Mutating a minibinder against a bacterial Abi family protein

This site on a bacterial Abi family protein mixes two kinds of chemistry. Its helices expose hydrophobic side chains and glycines, while charged and polar residues lie among them and in nearby loops. A binder has to cover the nonpolar surface while leaving the polar groups either hydrated or paired.

Target sequence: MTSTTKETIHAVRRVISTARMETYEAACQVVGDESPAALELYAWNAKVSGALMPPLHVCEVTVRNAVADVLEAIYGPLWPWSATFERSLPAGPMATALRQARDGCSSAGKVIPELSFHFWQRMFTSRYDVRLWQPHLLRVFPNLDAGKPVCQLRQAIYGDLEQVRKLRNRISHHEPIFMRDLTEDFQRIVGLVRMKCVVTTGWMLGHQHALALIQSRP

Starting binder sequence: GLPDEEVERIARERRRAFRTFLDLLFGSGASDLSEAQKRRQREELERAFERGLEEFAESLRRS

Predicted complex (target, then binder):
């Protein structure tokens, strides 16, 4: 290894921090500045994190708009201000989040982007099986298997959303994701879009390059 | 925009990655789908992917 490469490793380790680099060094079984392998893994992790953001974006928007469609069907176009909807939420953070998101807004369309991914995921708990999902799950997600019970389909969606949320949160906090099964994560993202729309899935797959990066890990 | 040769190279690479993904998704793995369901879903995704890739490739030629 050249002295220029060693100088580069040392400089990058100072900027990123020894503590952050130790995670990558341990994964590559290298010591400090003795090999570029940890920096290569760090760079790959950053590249794949960026490349996953467009599929994650499409997935999040797809799911939240489908939930909003259901809420509008049940509670009307002003559903964020429906007292009946608000009472359906568990007390505490969910109800507080709704009230904060709608403050100063004049339409549901303005409230929707103010609500977190976690808010939308929580709508897929069993609390809403009777009111939301029995009547509407297959309507808003027409590519689901109609031969399965609605509660089973809803529970699977919740599980997929939980893993996607964990991935998304690690990416947004600049935390490592290389230890995850990113192929399985990508399958979840694709499945969540596909349950709504095959055409949108194909369009997304044609525009993304995360899959190639996942398959070419150093 | 990119020349046709470079656009075709990119398209080939994306098809290769996509085929590998489909093989993992619908191969002899632990899926609970029937073989007929796997064929139908694979074909559906293949058609949608090719349409999306063609649109993307065209955008690269124009940019």
């Amino acid at each position: 290894m050249t002295s220029t490469t060693k100088e580069t490793i040392h400089a990058v380790r100072r900027v990123i921090s020894t503590a952050r680099m130790e995670t990558y060094e341990a994964a590559c079984q290298v010591v400090g500045d003795e090999s570029p392998a940890a920096l290569e893994l760090y760079a790959w992790n950053a590249k794949v994190s960026g490349a996953l953001m467009p599929p994650l974006h499409v997935c999040e928007v797809t799911v939240r708009n489908a939930v909003a469609d259901v809420l509008e069907a049940i509670y009307g176009p002003l559903w964020p201000w429906s007292a009946t909807f608000e009472r359906s939420l568990p007390a505490g953070p969910m109800a507080t989040a709704l009230r904060q998101a709608r403050d100063g807004c004049s339409s549901a369309g303005k409230v929707i982007p103010e609500l977190s991914f976690h808010f939308w995921q929580r709508m897929f708990t069993s609390r809403y099986d009777v009111r939301l999902w029995q009547p509407h799950l297959l309507r808003v997600f027409p590519n689901l298997d109609a031969g399965k019970p609605v509660c089973q389909l809803r529970q699977a969606i919740y599980g997929d959303l939980e893993q996607v949320r964990k991935l998304r949160n690690r990416i947004s906090h600049h935390e490592p994701i290389f230890m995850r099964d990113l192929t399985e994560d990508f399958q979840r993202i694709v499945g969540l879009v596909r349950m709504k729309c095959v055409v949108t899935t194909g369009w997304m797959l044609g525009h993304q390059h995360a899959l190639a990066l996942i398959q070419s890990r150093p | 925009g990119l020349p046709d040769e470079e656009v075709e190279r990119i398209a080939r690479e994306r098809r290769r990655a996509f085929r590998t993904f489909l093989d993992l998704l619908f191969g002899s793995g632990a899926s609970d789908l029937s073989e007929a369901q796997k064929r139908r879903q694979r074909e559906e995704l293949e058609r949608a992917f090719e349409r999306g890739l063609e649109e993307f490739a065209e955008s690269l030629r124009r940019s």

The 63-residue binder meets the site with two helices and the loop between them. All mutations are in the binder, and every residue numbered above 63 belongs to the target. Each design is made from and compared with the reference, the best design so far, which at first is the starting binder. The structures and binding effects described here are all computed rather than measured.

Design 1. A17S leaves predicted binding about the same, and the reference stays. In helix 1, A17 rests against target L211 and A212, and its backbone hydrogen bonds to Q215. Serine keeps these contacts and adds a hydrogen bond to Q215, which may only repay the cost of taking its hydroxyl out of water.

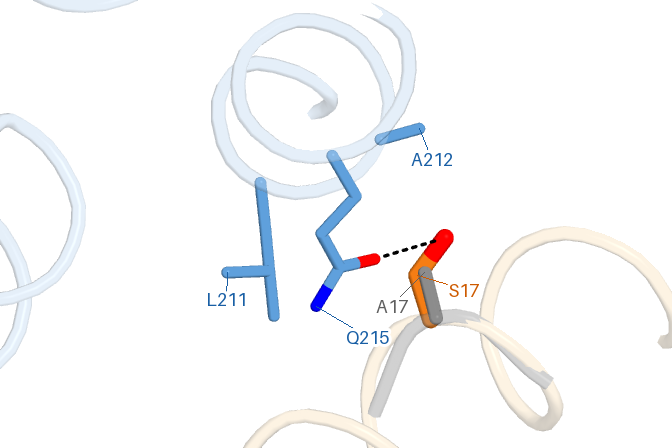
A17S beside target L211, A212 and Q215, with the old side chain gray, the new one orange and target residues blue. Dashes in these pictures mark polar contacts in a single prediction; the description keeps to bonds found in a majority of the models.

Design 2. G52Y/F56H is computed to be unfavorable and is dropped. In helix 2, G52 grazes target G202, W203 and G206, while F56 lies against G206 and H207. The variant cannot be placed reliably on the target, so crowding by tyrosine is only a guess.

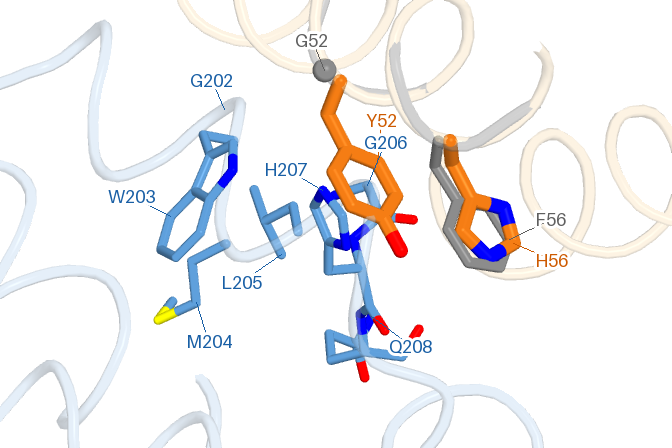
G52Y/F56H laid onto the earlier design's pose, near target G202, W203, G206 and H207.

Design 3. L25Y/R51N is predicted to bind far better and becomes the reference. L25 in helix 1 touches target Q187, whereas tyrosine also reaches V190 and R194 and hydrogen bonds to the arginine. Binder D32 and L33 now engage R194 too, although R14 loses its hydrogen bond to G206. In helix 2, R51 only brushes V199 and N51 has no lasting contact, so tyrosine seems the likelier cause, though this pair cannot establish that.

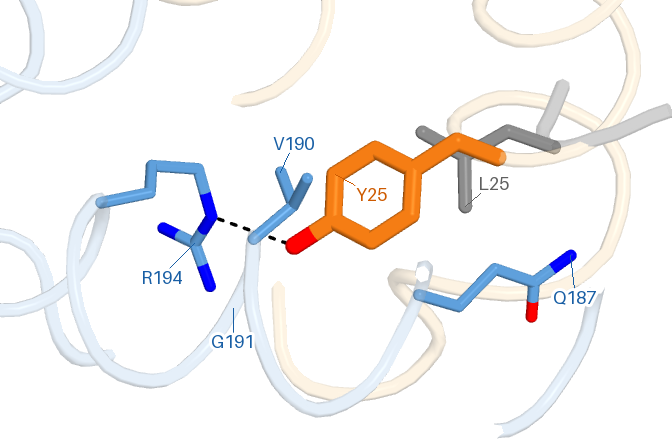
L25Y with target Q187, V190 and R194.

Design 4. R14K is expected to help and is carried forward. In the reference, this helix 1 arginine leans on target H209. Lysine instead hydrogen bonds to the backbone of G206 and Q208, suggesting that its compact amino group better fits the carbonyls where the target helix ends.

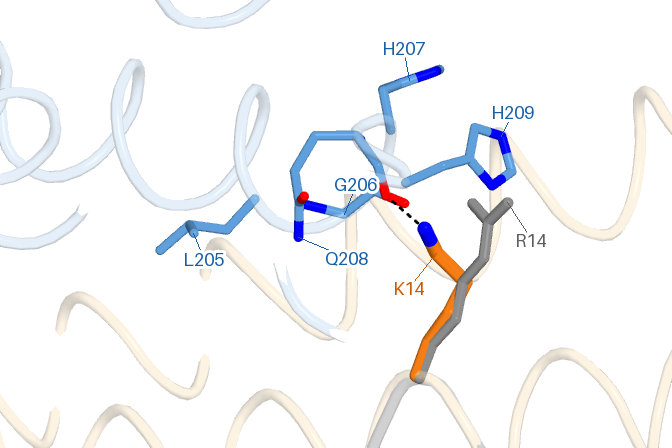
R14K near target G206, Q208 and H209.

Design 5. For A48E the predicted effect is negative, so alanine stays. Both side chains reach from helix 2 to target V199 and G202, and the contacts alone do not explain the loss. An unpaired charge may be costly against this nonpolar patch.

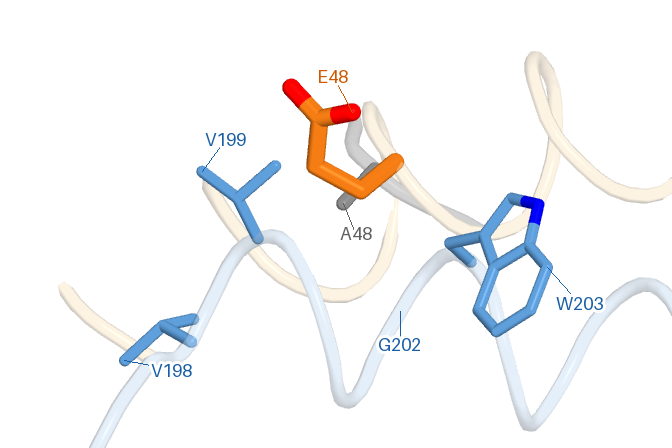
A48E facing target V199 and G202.

Design 6. Y25F/L33F is predicted to bind worse and is set aside. F25 still covers target Q187, V190 and R194 and adds G191, but it has no hydroxyl to bond with R194. In the loop, residue 33 moves from R194 to D145, and D32 switches its salt bridge from R194 to K148, ending up near the like charge of D145. Either mutation could be responsible.

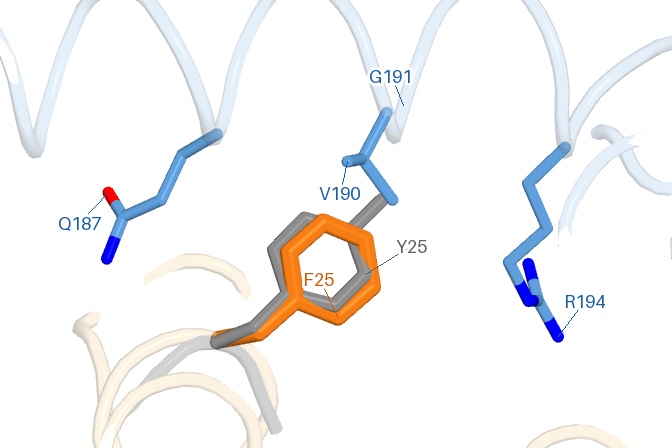
Y25F with target Q187, V190, G191 and R194.

Design 7. A17L is expected to hurt, and the reference is unchanged. Leucine keeps the contact with target A212 but loses L211 and the backbone hydrogen bond to Q215. Binder T20 also leaves Q215, as if the larger side chain props the helices apart.

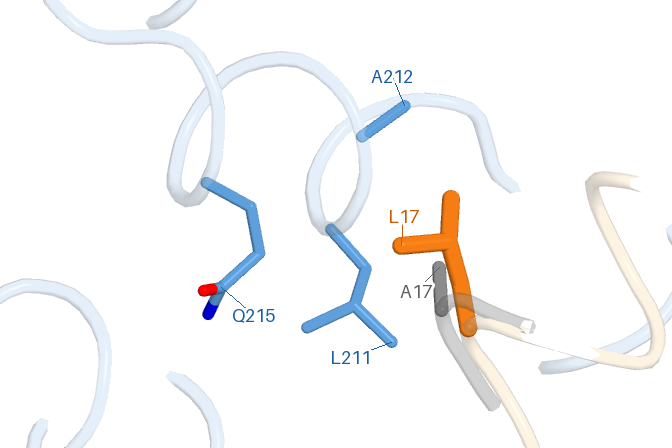
A17L beside target L211, A212 and Q215.

Design 8. D32E/F49L is computed to be strongly unfavorable and is discarded. E32 preserves the salt bridge to target R194 and touches K148. In helix 2, F49 spans L205 and G206, but leucine reaches only L205, and neighboring A48 loses V199 and G202. A flat ring plausibly covers a glycine surface better, although the longer acid may share the blame.

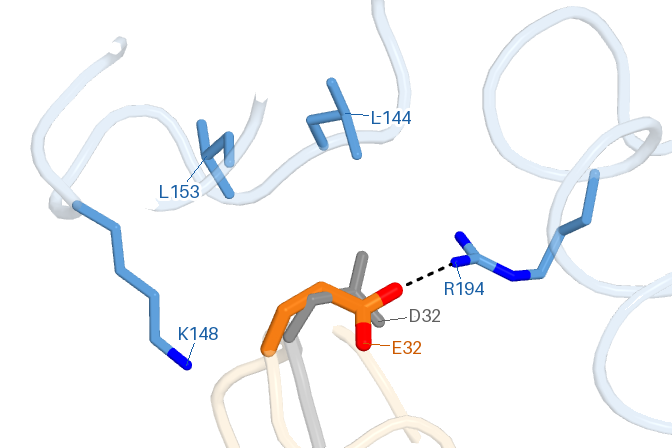
D32E among target L144, K148, L153 and R194.

Design 9. Y25L has a large negative predicted effect, so tyrosine stays. Leucine touches target R194 but gives up Q187, V190 and the hydrogen bond, and binder D32 turns from R194 to K148. This reversal isolates position 25 and supports tyrosine as the main source of the gain in design 3.

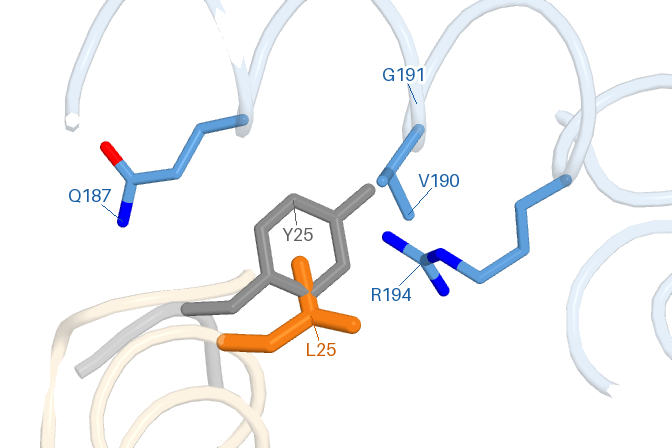
Y25L with target Q187, V190 and R194.

Design 10. S31K/G52A is computed to be favorable and becomes the reference. Loop residue S31 scarcely meets target K148, whereas K31 hydrogen bonds to it through the binder backbone. A52 turns glycine's glancing contact with W203 into steady packing, and binder Q37 gains a hydrogen bond to the L144 backbone. Alanine may also stabilize helix 2, but the two contributions cannot be separated.

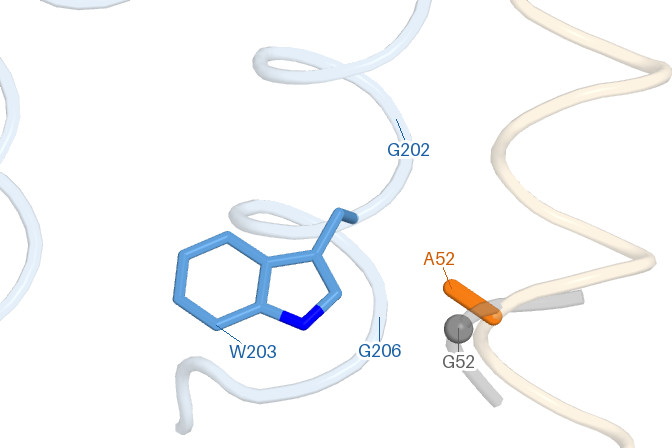
G52A facing target G202, W203 and G206.

Design 11. L24K/A48S is predicted to be roughly neutral and is not kept. K24 in helix 1 settles against target T183, which leucine only skims. S48 retains V199 and G202 and adds a hydrogen bond to the V199 backbone. As in design 1, an added polar contact need not yield a net gain.

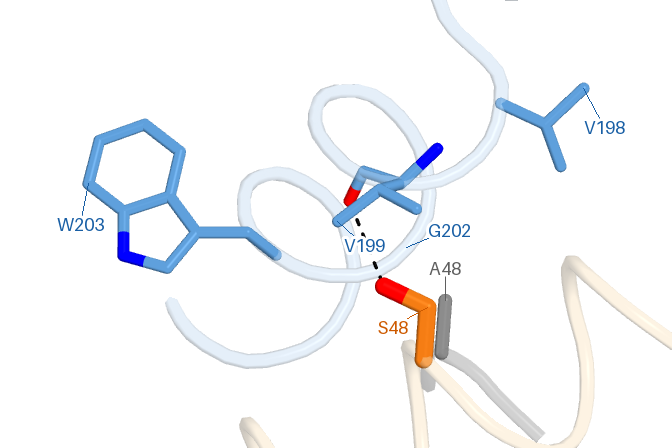
A48S facing target V199 and G202.

Design 12. K14H/Y25F is expected to hurt greatly, and the reference stands. The shorter histidine loses lysine's hydrogen bonds to target G206 and Q208, while F25 loses the one to R194. Binder Q37 and Q41 also release the backbone of L144 and N143. Weaker polar anchoring at both ends of the interface probably accounts for the drop.

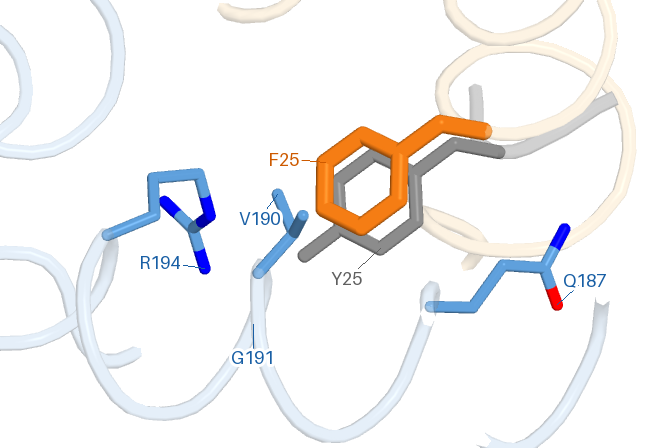
Y25F beside target Q187, V190, G191 and R194.

Design 13. With E44V/A48Q the predicted effect is negative, and neither mutation is retained. In helix 2, V44 adds target V199 to the existing V198 contact, and Q48 touches V199 and G202 as alanine does. These local contacts offer no explanation, though farther away binder K31 and Q37 lose their hydrogen bonds to K148 and L144.

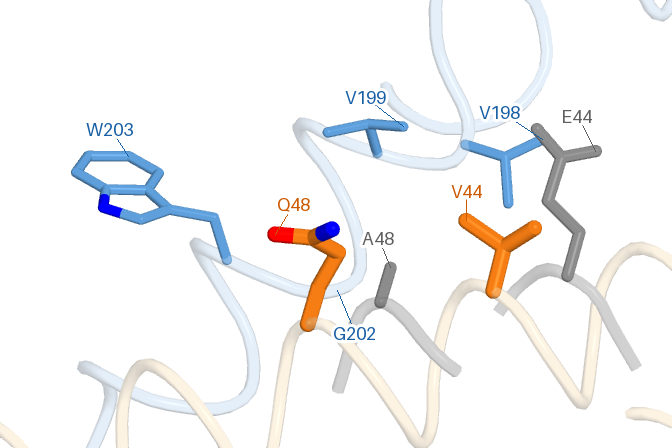
E44V/A48Q near target V198, V199 and G202.

Design 14. A17S/Y25F is predicted to bind far worse and is dropped. Serine again hydrogen bonds to target Q215, but this time loses L211 and A212, and F25 again cannot bond to R194. Since A17S alone is neutral in the starting binder, suspicion falls on the missing tyrosine hydroxyl or on the combination.

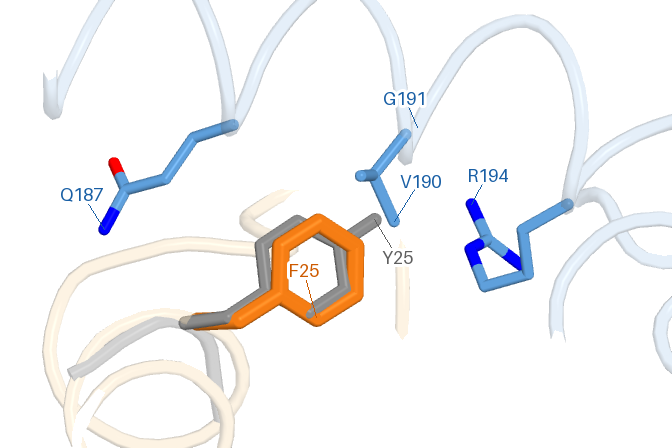
Y25F near target Q187, V190, G191 and R194.

Design 15. E54K makes little predicted difference, so the reference stays. Neither side chain at this helix 2 position keeps contact with the target, which probably explains why reversing the charge is tolerated. Binder D32 gains contacts with L144 and D145 without evident benefit.

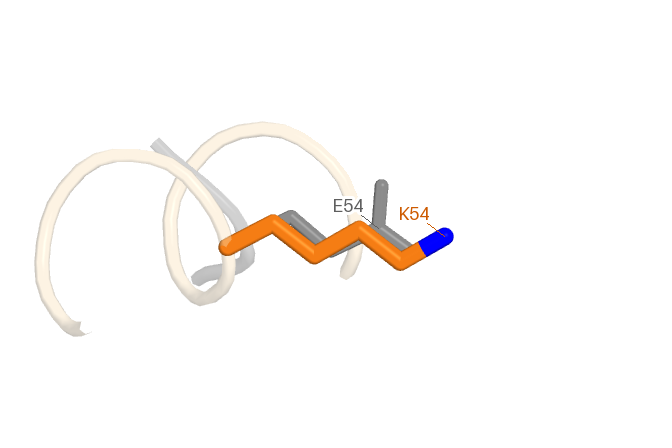
E54K, with no target residue close enough to be drawn.

Design 16. F21Y/L33I is computed to be highly unfavorable and is set aside. F21 in helix 1 nestles among target F186, Q187, V190 and L211. Tyrosine keeps only V190 of these and shifts to L205, while binder A17 loses A212 and Q215. I33 still touches R194, so the likelier problem is a hydroxyl entering a largely nonpolar pocket.

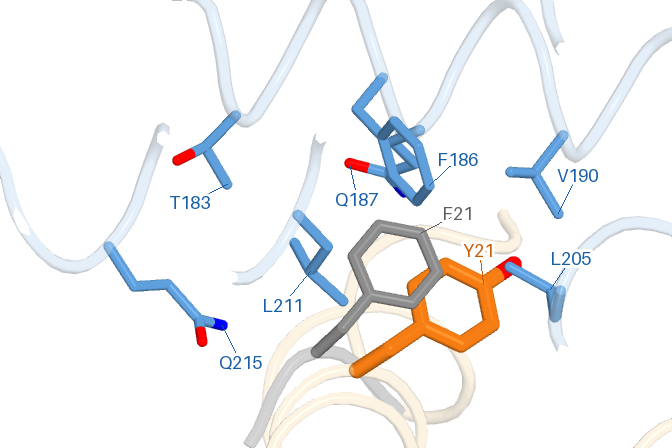
F21Y among target F186, Q187, V190, L205 and L211.

Design 17. For Y25E/Q37R the predicted effect is strongly negative, and the reference is kept. E25 hydrogen bonds to target Q187 and forms a salt bridge with R194, while R37 in helix 2 trades the L144 hydrogen bond for a salt bridge with D145. However, the ring's packing disappears, and binder D32 and L33 leave R194. The new charge pairs apparently cannot make up for these losses.

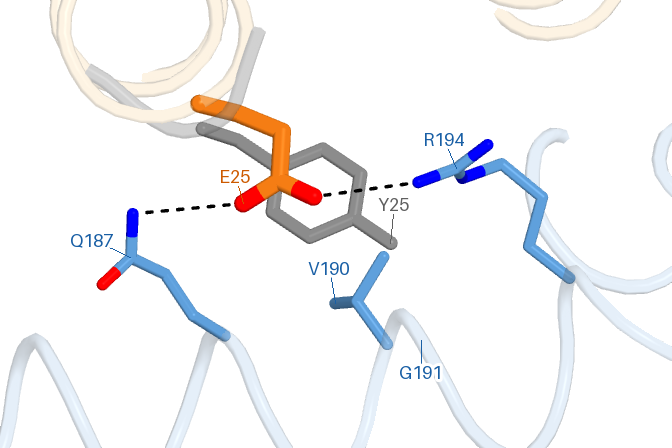
Y25E with target Q187, V190 and R194.

The best design overall is design 10, which carries R14K/L25Y/S31K/R51N/G52A. It is predicted to bind far better than the starting binder, and its interface is modelled with confidence.

Final binder sequence: GLPDEEVERIAREKRRAFRTFLDLYFGSGAKDLSEAQKRRQREELERAFENALEEFAESLRRS

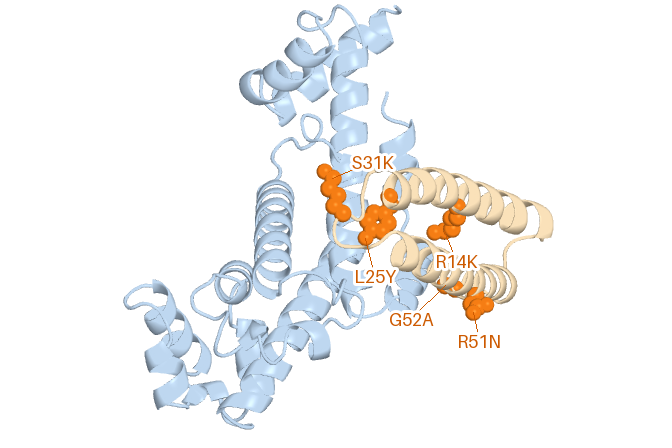
The whole final complex, with the target pale blue, the binder pale orange and side chains that differ from the start as orange spheres.

For this target, the predictions favor an aromatic core bordered by well-placed hydrogen bonds. The clearest preferences are tyrosine at binder position 25, covering target Q187 and V190 while bonding to R194, and lysine at 14, reaching the backbone of G206 and Q208. Paired mutations suggest keeping phenylalanine at 21 and 49, along with D32 and L33 around R194. In the final model, binder K31, Q37 and Q41 hold the target loop from N143 to K148 through hydrogen bonds.

Where the helices approach closely, at binder positions 17, 48 and 52, the predictions favor small side chains such as alanine. They argue against adding bulk there, adding a hydroxyl at 21, removing the one at 25, or trading aromatic packing for salt bridges.